# Fitting a minibinder to diaminopimelate epimerase

A phenylalanine sits on a strand of diaminopimelate epimerase from Cyanophyceae, offering a binder both a greasy ring to cover and a backbone to pair with. Our 67-residue minibinder starts out with a strand alongside it and a helix close by. All the structures and binding effects here come from computation, and none was measured in a lab.

Target sequence: MSARLTPRLSFHKYQGLGNDFILVDNRWQSQPCLSPEEAVALCDRRFGVGADGVIFLLPGQEGADFSMRLFNSDGSEAEMCGNGIRCLARFLQDLGIPGRDGAYQIHTLAGRIVPQ

Starting binder: QLSEAEIRAEIRRRLNSNIPFVPAKPDAPPFPPKPGYRLVDRAQVGRYYFAAFVSKRGIISYDAERI

Backbone model:
């Protein structure tokens, strides 16, 4: 098949403390745009992009500025990951998005986190 | 400002892939323009067709599509 009908993924690559992540700006919707199976395929270092996980930047909820979800390279979901949330904060800074009083409040499955 | 060569090197370094970049064939489907970014490279890496973009701020973004 010469035409591509599969959804296109836009992503970035960030690293922290020896981990690298596929980071998806997913602010158009509240749910991850990839299934865990798709995340496993993308994280594969031989046949995919290669990463330790996929981080989703999502719209804020419960008063937070943004939300984060993270699928590990094995398809499991982390409730929070310190390296991951630091990568997300760096991405927001790179985009020029100002923090509220100099910080970002991020909703996660582990609760609200303010990255350092 | 980074040179074109430095931008291309950073694109590959961030992707962190050991799989060779294969130049996109002329009949490969185009990736649409990305507002705020310019296209720097098109390639196939593994089972994905890639386009790499850079913004005026120097942010590197990739579009990928499964072959």
């Amino acid at each position: 098949m010469s035409a591509r009908l599969t959804p296109r993924l836009s992503f970035h690559k960030y690293q922290g403390l020896g981990n690298d992540f596929i980071l998806v700006d997913n602010r158009w919707q509240s749910q991850p745009c990839l299934s865990p199976e798709e995340a496993v395929a993308l994280c594969d270092r031989r046949f995919g992009v290669g990463a330790d996980g996929v981080i989703f930047l999502l719209p804020g909820q419960e008063g937070a500025d943004f939300s984060m979800r993270l699928f590990n390279s094995d398809g499991s979901e982390a409730e929070m990951c310190g390296n991951g949330i630091r990568c997300l904060a760096r991405f927001l800074q790179d985009l020029g998005i100002p923090g509220r009083d100099g910080a970002y409040q991020i909703h996660t499955l582990a609760g609200r986190i303010v990255p350092q | 400002q980074l040179s074109e060569a430095e931008i291309r090197a950073e694109i590959r370094r961030r992707l962190n892939s050991n799989i060779p970049f294969v130049p996109a064939k002329p009949d490969a489907p185009p990736f649409p323009p990305k507002p705020g970014y310019r296209l720097v490279d098109r390639a196939q890496v593994g089972r994905y067709y890639f386009a790499a973009f850079v913004s005026k701020r120097g942010i590197i973004s990739y579009d990928a599509e499964r072959i």

Substitutions always refer to the binder. Each candidate is compared with the parent sequence, meaning the best design so far.

## Candidate 1: L15M+A64V

With L15M+A64V, predicted affinity stays about where it was. In the binder's first helix, M15 keeps leucine's contacts with target F11 and K13 and adds V49. On the third strand, V64 adds packing on F11. Binder F50, however, loses F11 and V49, so hydrophobic contact may simply be redistributed. The parent stays.

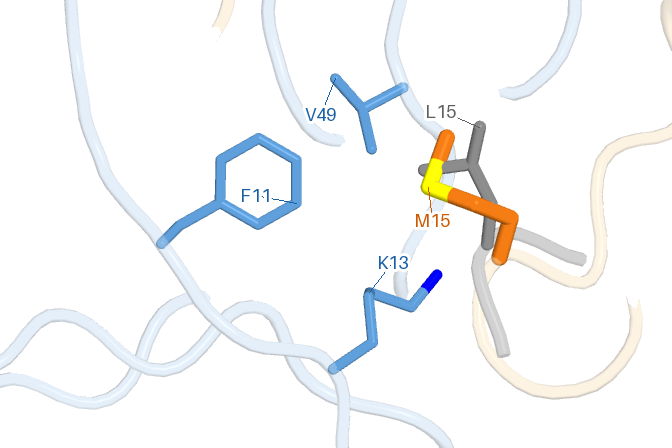
L15M near target F11, K13 and V49, with the old side chain gray, the new one orange and target residues blue. Each close-up shows one of several predicted models, with close polar atoms joined by dashes; only those that persist from model to model count as bonds in the text.

## Candidate 2: F31Y+Y62M

The F31Y+Y62M variant is predicted to associate far less readily than the parent. Binder F31 normally packs on target R8 from a loop, while Y62 pairs its backbone with target F11 and packs on F11 and K13. The variant has no reliable bound structure, so neither substitution can be singled out, and both are dropped.

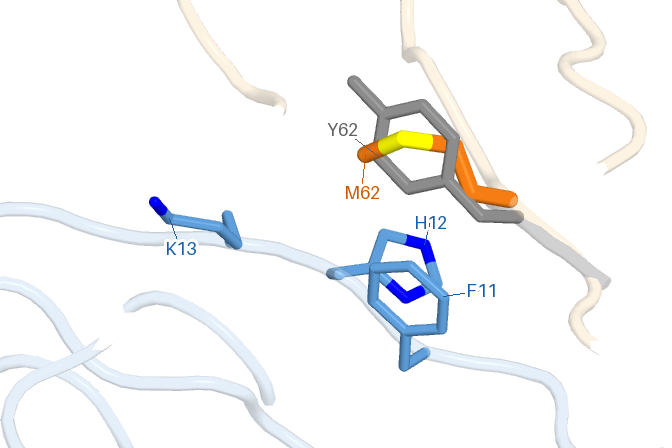
Y62M beside target F11, H12 and K13.

## Candidate 3: I19N+F50K

With I19N+F50K, the binder is expected to bind about as tightly. Loop residue I19 packs on target R46, and second-strand F50 on target F11 and V49; their polar replacements only graze the surface. New hydrogen bonds from binder N16 and S17 to target R45 may compensate. Neither substitution is kept.

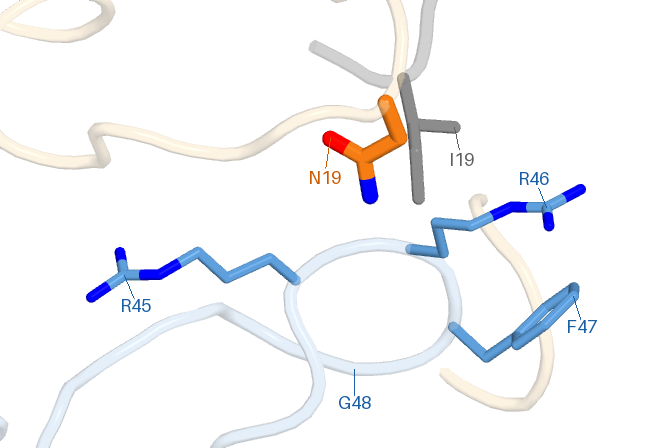
I19N near target R45, R46, F47 and G48.

## Candidate 4: A64K

A64K yields a binder predicted to grip far less firmly. Binder A64 pairs its backbone with target L9, but with lysine there, no dependable complex emerges. A long, charged side chain probably fits poorly beside the hydrophobic target residues L9 and F11. Alanine stays.

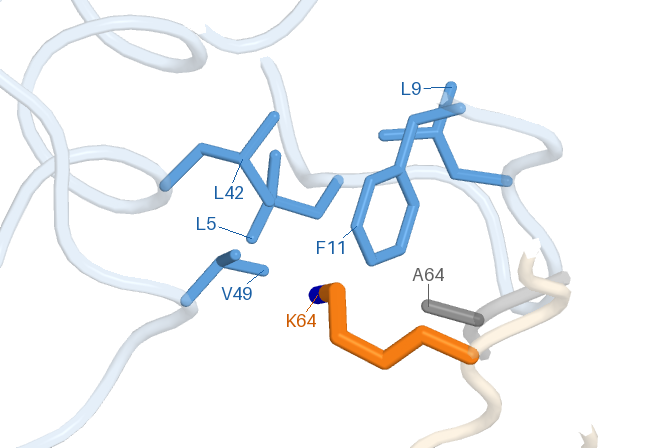
A64K among target L5, L9, F11, L42 and V49.

## Candidate 5: F31P

With F31P, predicted affinity falls sharply. Phenylalanine lies against target R8, whereas proline makes no lasting contact, and binder P30 next door loses its backbone hydrogen bond to R8. Proline removes the aromatic face and constrains the loop, either of which could matter. The parent keeps F31.

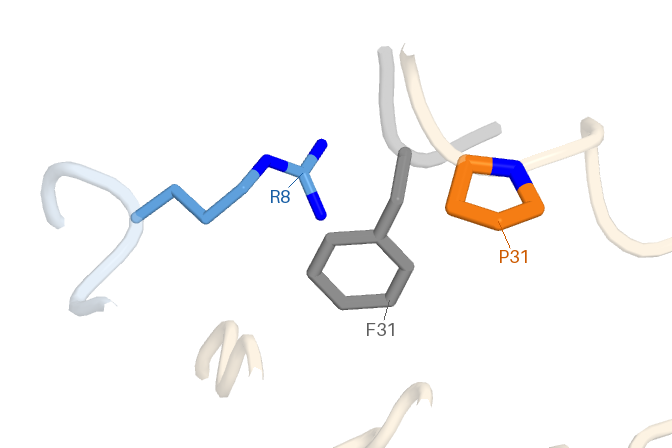
F31P beside target R8.

## Candidate 6: I19F

The I19F variant should associate about as readily as the parent, according to the prediction. The ring packs on target R46 just as isoleucine does. Since asparagine was also tolerated in candidate 3, this loop position seems undemanding. The substitution is not kept.

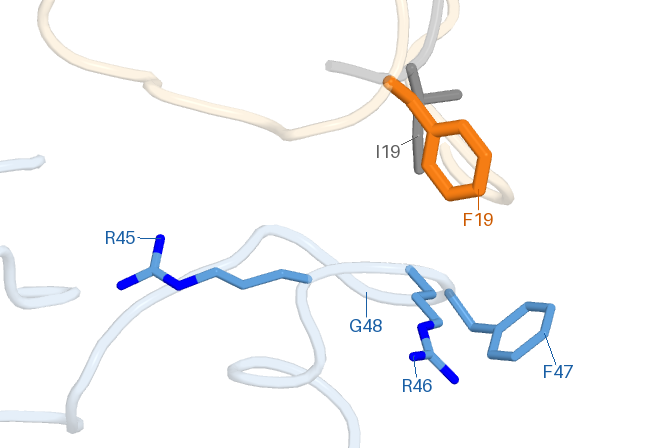
I19F near target R45, R46, F47 and G48.

## Candidate 7: Y62L

With Y62L, the binder is expected to bind far less tightly. Tyrosine packs against target F11 and K13, and the leucine variant finds no convincing bound arrangement. Being hydrophobic is apparently not enough here: the site may need a broad, flat ring. Y62 stays.

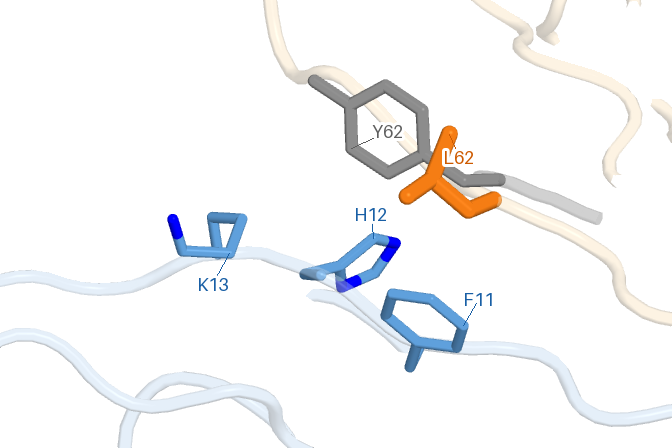
Y62L beside target F11, H12 and K13.

## Candidate 8: A64V

A64V yields a binder with a firmer predicted grip. Valine preserves the backbone pairing with target L9 and adds packing on L9 and F11. Its branched side chain suits a strand and likely fills space that alanine leaves empty. In hindsight, L15M may have masked this benefit in candidate 1. A64V enters the parent sequence.

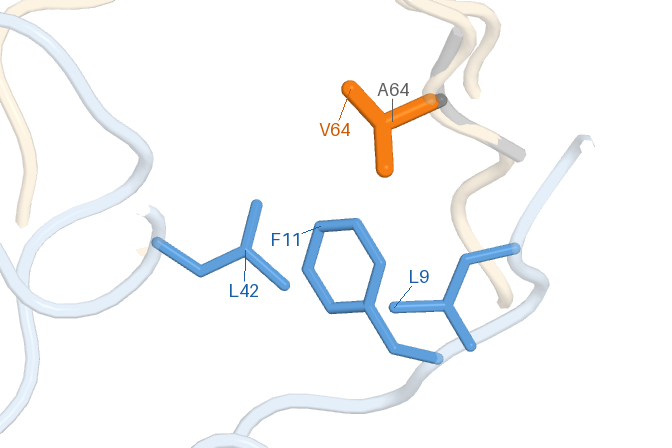
A64V against target L9, F11 and L42.

## Candidate 9: Y62W

With Y62W, predicted affinity falls. Tryptophan keeps the backbone pairing and packing with target F11 and extends over H12 and K13, while binder L15 loses its packing on K13. The larger ring may crowd its neighbor, though the contacts do not clearly explain the drop. Tyrosine stays.

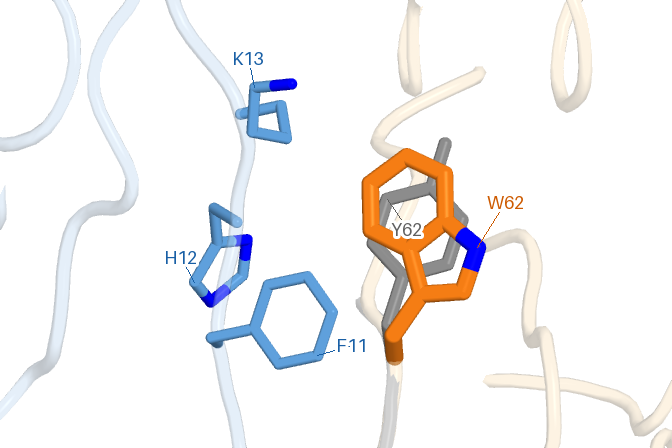
Y62W beside target F11, H12 and K13.

## Candidate 10: V45R

The V45R variant is predicted to associate more readily than the parent. On the binder's first strand, valine has no steady partner, but arginine reaches a target loop and hydrogen-bonds to the backbone of G48. That bond, which valine's side chain cannot make, plausibly explains the gain. V45R joins A64V in the parent.

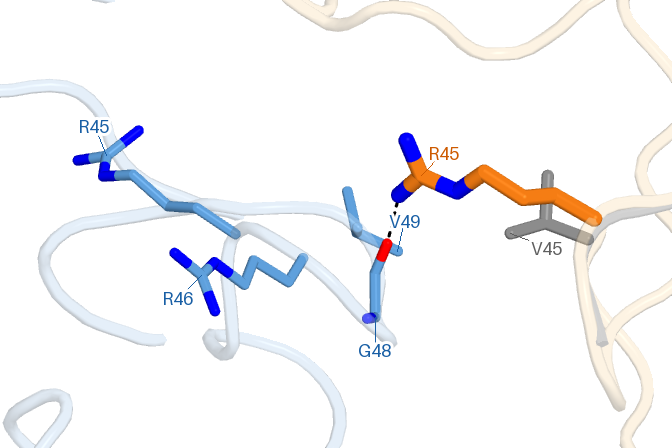
Binder V45R near target R45, R46, G48 and V49.

## Candidate 11: R45A+V64A

With R45A+V64A, the binder is expected to bind far less tightly. Alanine at 45 gives up the hydrogen bond to target G48, and alanine at 64 retains the backbone pairing but loses the packing on target L9 and F11. Both earlier gains are undone, though the cost cannot be divided between them. The parent stands.

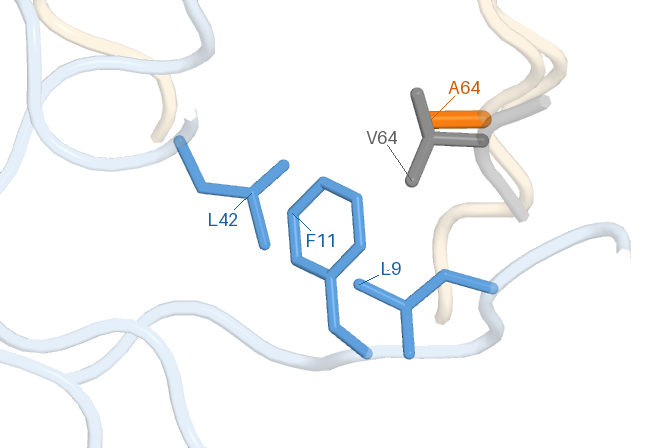
V64A near target L9, F11 and L42.

## Candidate 12: Y62W

Y62W, now on the parent carrying V45R, yields a binder predicted to grip less firmly. The ring again spreads from target F11 across H12 and K13. Binder L15 again loses its packing on K13, and binder S61 comes off H12. A wider footprint for one residue need not mean a better interface, and the parent is unchanged.

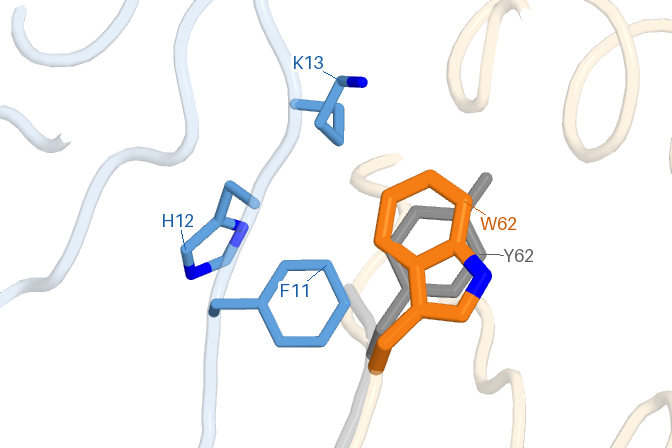
Y62W next to target F11, H12 and K13.

## Candidate 13: P32E

With P32E, predicted affinity falls. In the parent, this loop proline packs on target R8. Glutamate might seem a natural partner for arginine, but it hardly reaches it and forms no salt bridge. Proline's packing, or the shape it gives the loop, is probably worth more than the charge. P32 stays.

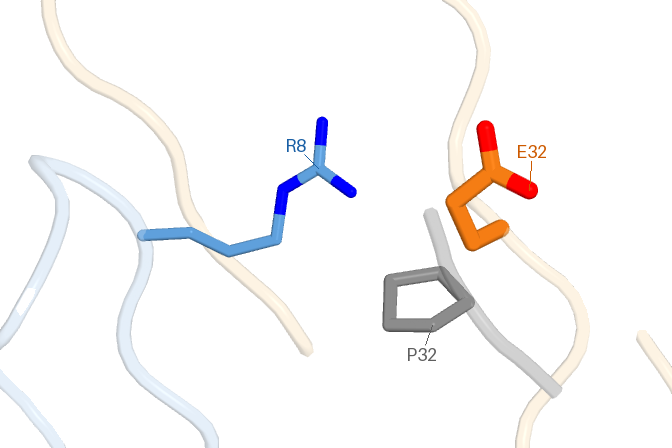
P32E beside target R8.

## Candidate 14: R14Q

The R14Q variant is predicted to associate about as readily as the parent. Arginine in the first helix hydrogen-bonds to the backbone of target K13, and glutamine still bonds to K13, through its own backbone. The positive charge therefore looks dispensable. With no gain, R14 stays.

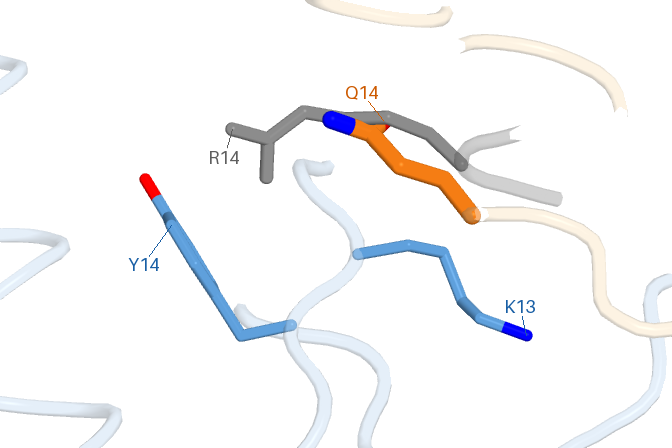
R14Q near target K13 and Y14.

## Candidate 15: K34A+R45N

With K34A+R45N, the binder is expected to bind about as tightly. Loop residue 34 loses its hydrogen bond to target S10, while N45 preserves the one to target G48. This suggests that position 45 needs a hydrogen-bond donor more than a charge. Neither substitution is carried forward.

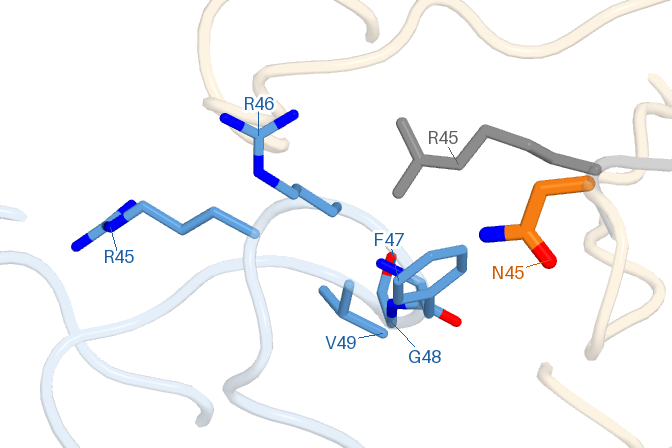
Binder R45N near target R45, R46, F47, G48 and V49.

## Candidate 16: R57N+V64N

R57N+V64N yields a binder with a weaker predicted grip. Loop residue 57 goes from brushing target Q93, D94 and G96 to no steady contact. N64 keeps the backbone pairing and touches target F11, but no longer packs on L9. A polar amide in this greasy spot is a plausible cause, though it is not tested alone. Both are dropped.

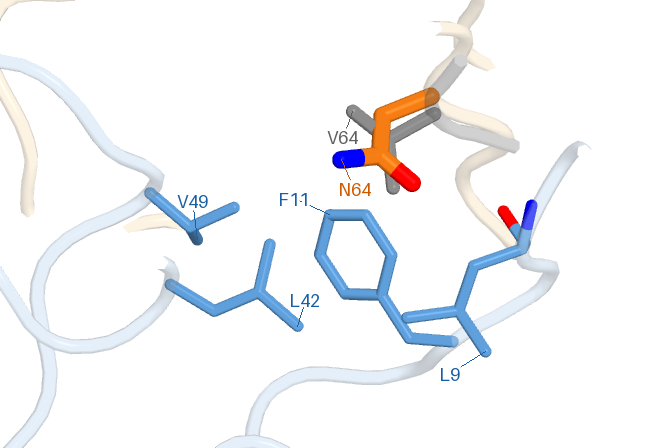
V64N among target L9, F11, L42 and V49.

## Candidate 17: Y62G+D63E

With Y62G+D63E, predicted affinity falls steeply. In the parent, Y62 packs on target F11, and D63 packs on target R8 and S10 and hydrogen-bonds to S10. The variant has no trustworthy bound structure. Glycine removes the ring and tends to destabilize strands, but D63E may contribute too. The parent stands.

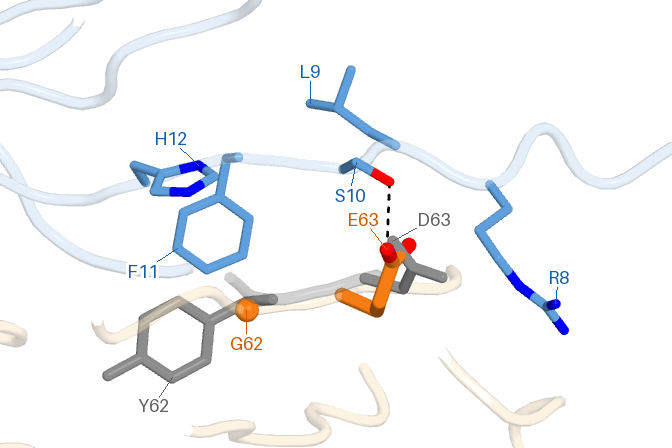
Y62G and D63E along target R8, L9, S10, F11 and H12.

## Candidate 18: Y62W+E65I

The Y62W+E65I variant is predicted to associate more readily than the parent. W62 covers target F11, H12 and K13 as before. Further along the strand, I65 trades glutamate's salt bridges with target R4 and R8 for packing on R8.

Y62W alone fared worse on this same parent, which points to E65I as the helpful change, either by itself or in combination with tryptophan. Exposed salt bridges often contribute little, and isoleucine both favors strands and can lie against arginine's carbon chain. Both substitutions are kept.

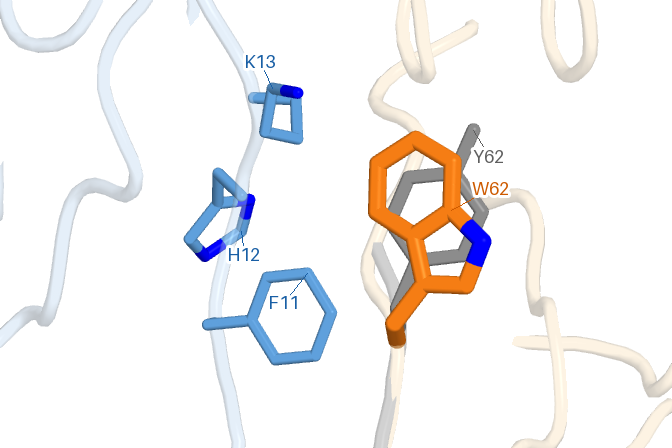
Y62W against target F11, H12 and K13.

## What the target wants

The best design is candidate 18, carrying V45R+Y62W+A64V+E65I. It has a confidently modelled interface and is predicted to bind far better than the starting design.

Final binder: QLSEAEIRAEIRRRLNSNIPFVPAKPDAPPFPPKPGYRLVDRAQRGRYYFAAFVSKRGIISWDVIRI

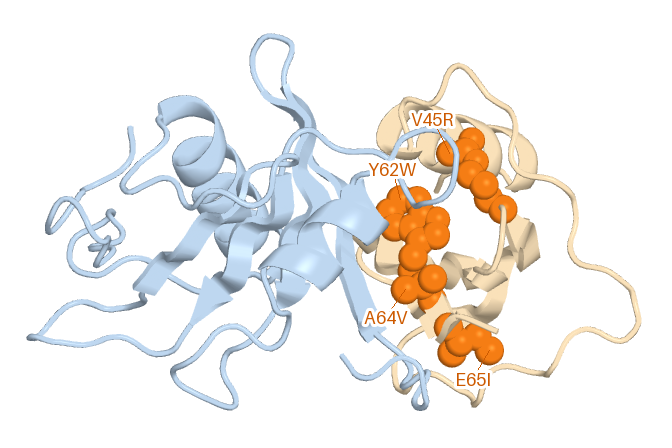
The final complex, with the target pale blue, the binder pale orange and side chains that differ from the start as orange spheres.

The predictions favor a binder strand that pairs with the target's backbone at L9 and F11, using binder positions 64 and 62. Position 64 suits a compact, branched hydrophobe such as valine. Position 62 appears to need an aromatic ring: tyrosine, or tryptophan when accompanied by I65.

Around target R8, the models favor packing, so keep binder F31 and P32 and consider isoleucine at 65. Binder position 45 benefits from a donor to the backbone of target G48, with arginine or asparagine both serving. Positions 14 and 19 look more forgiving.

The changes to avoid, on these predictions, are lysine and probably other polar residues at 64, non-aromatic residues at 62, proline at 31 and glutamate at 32. Although the site is rich in arginines, an acidic side chain is not automatically their best partner.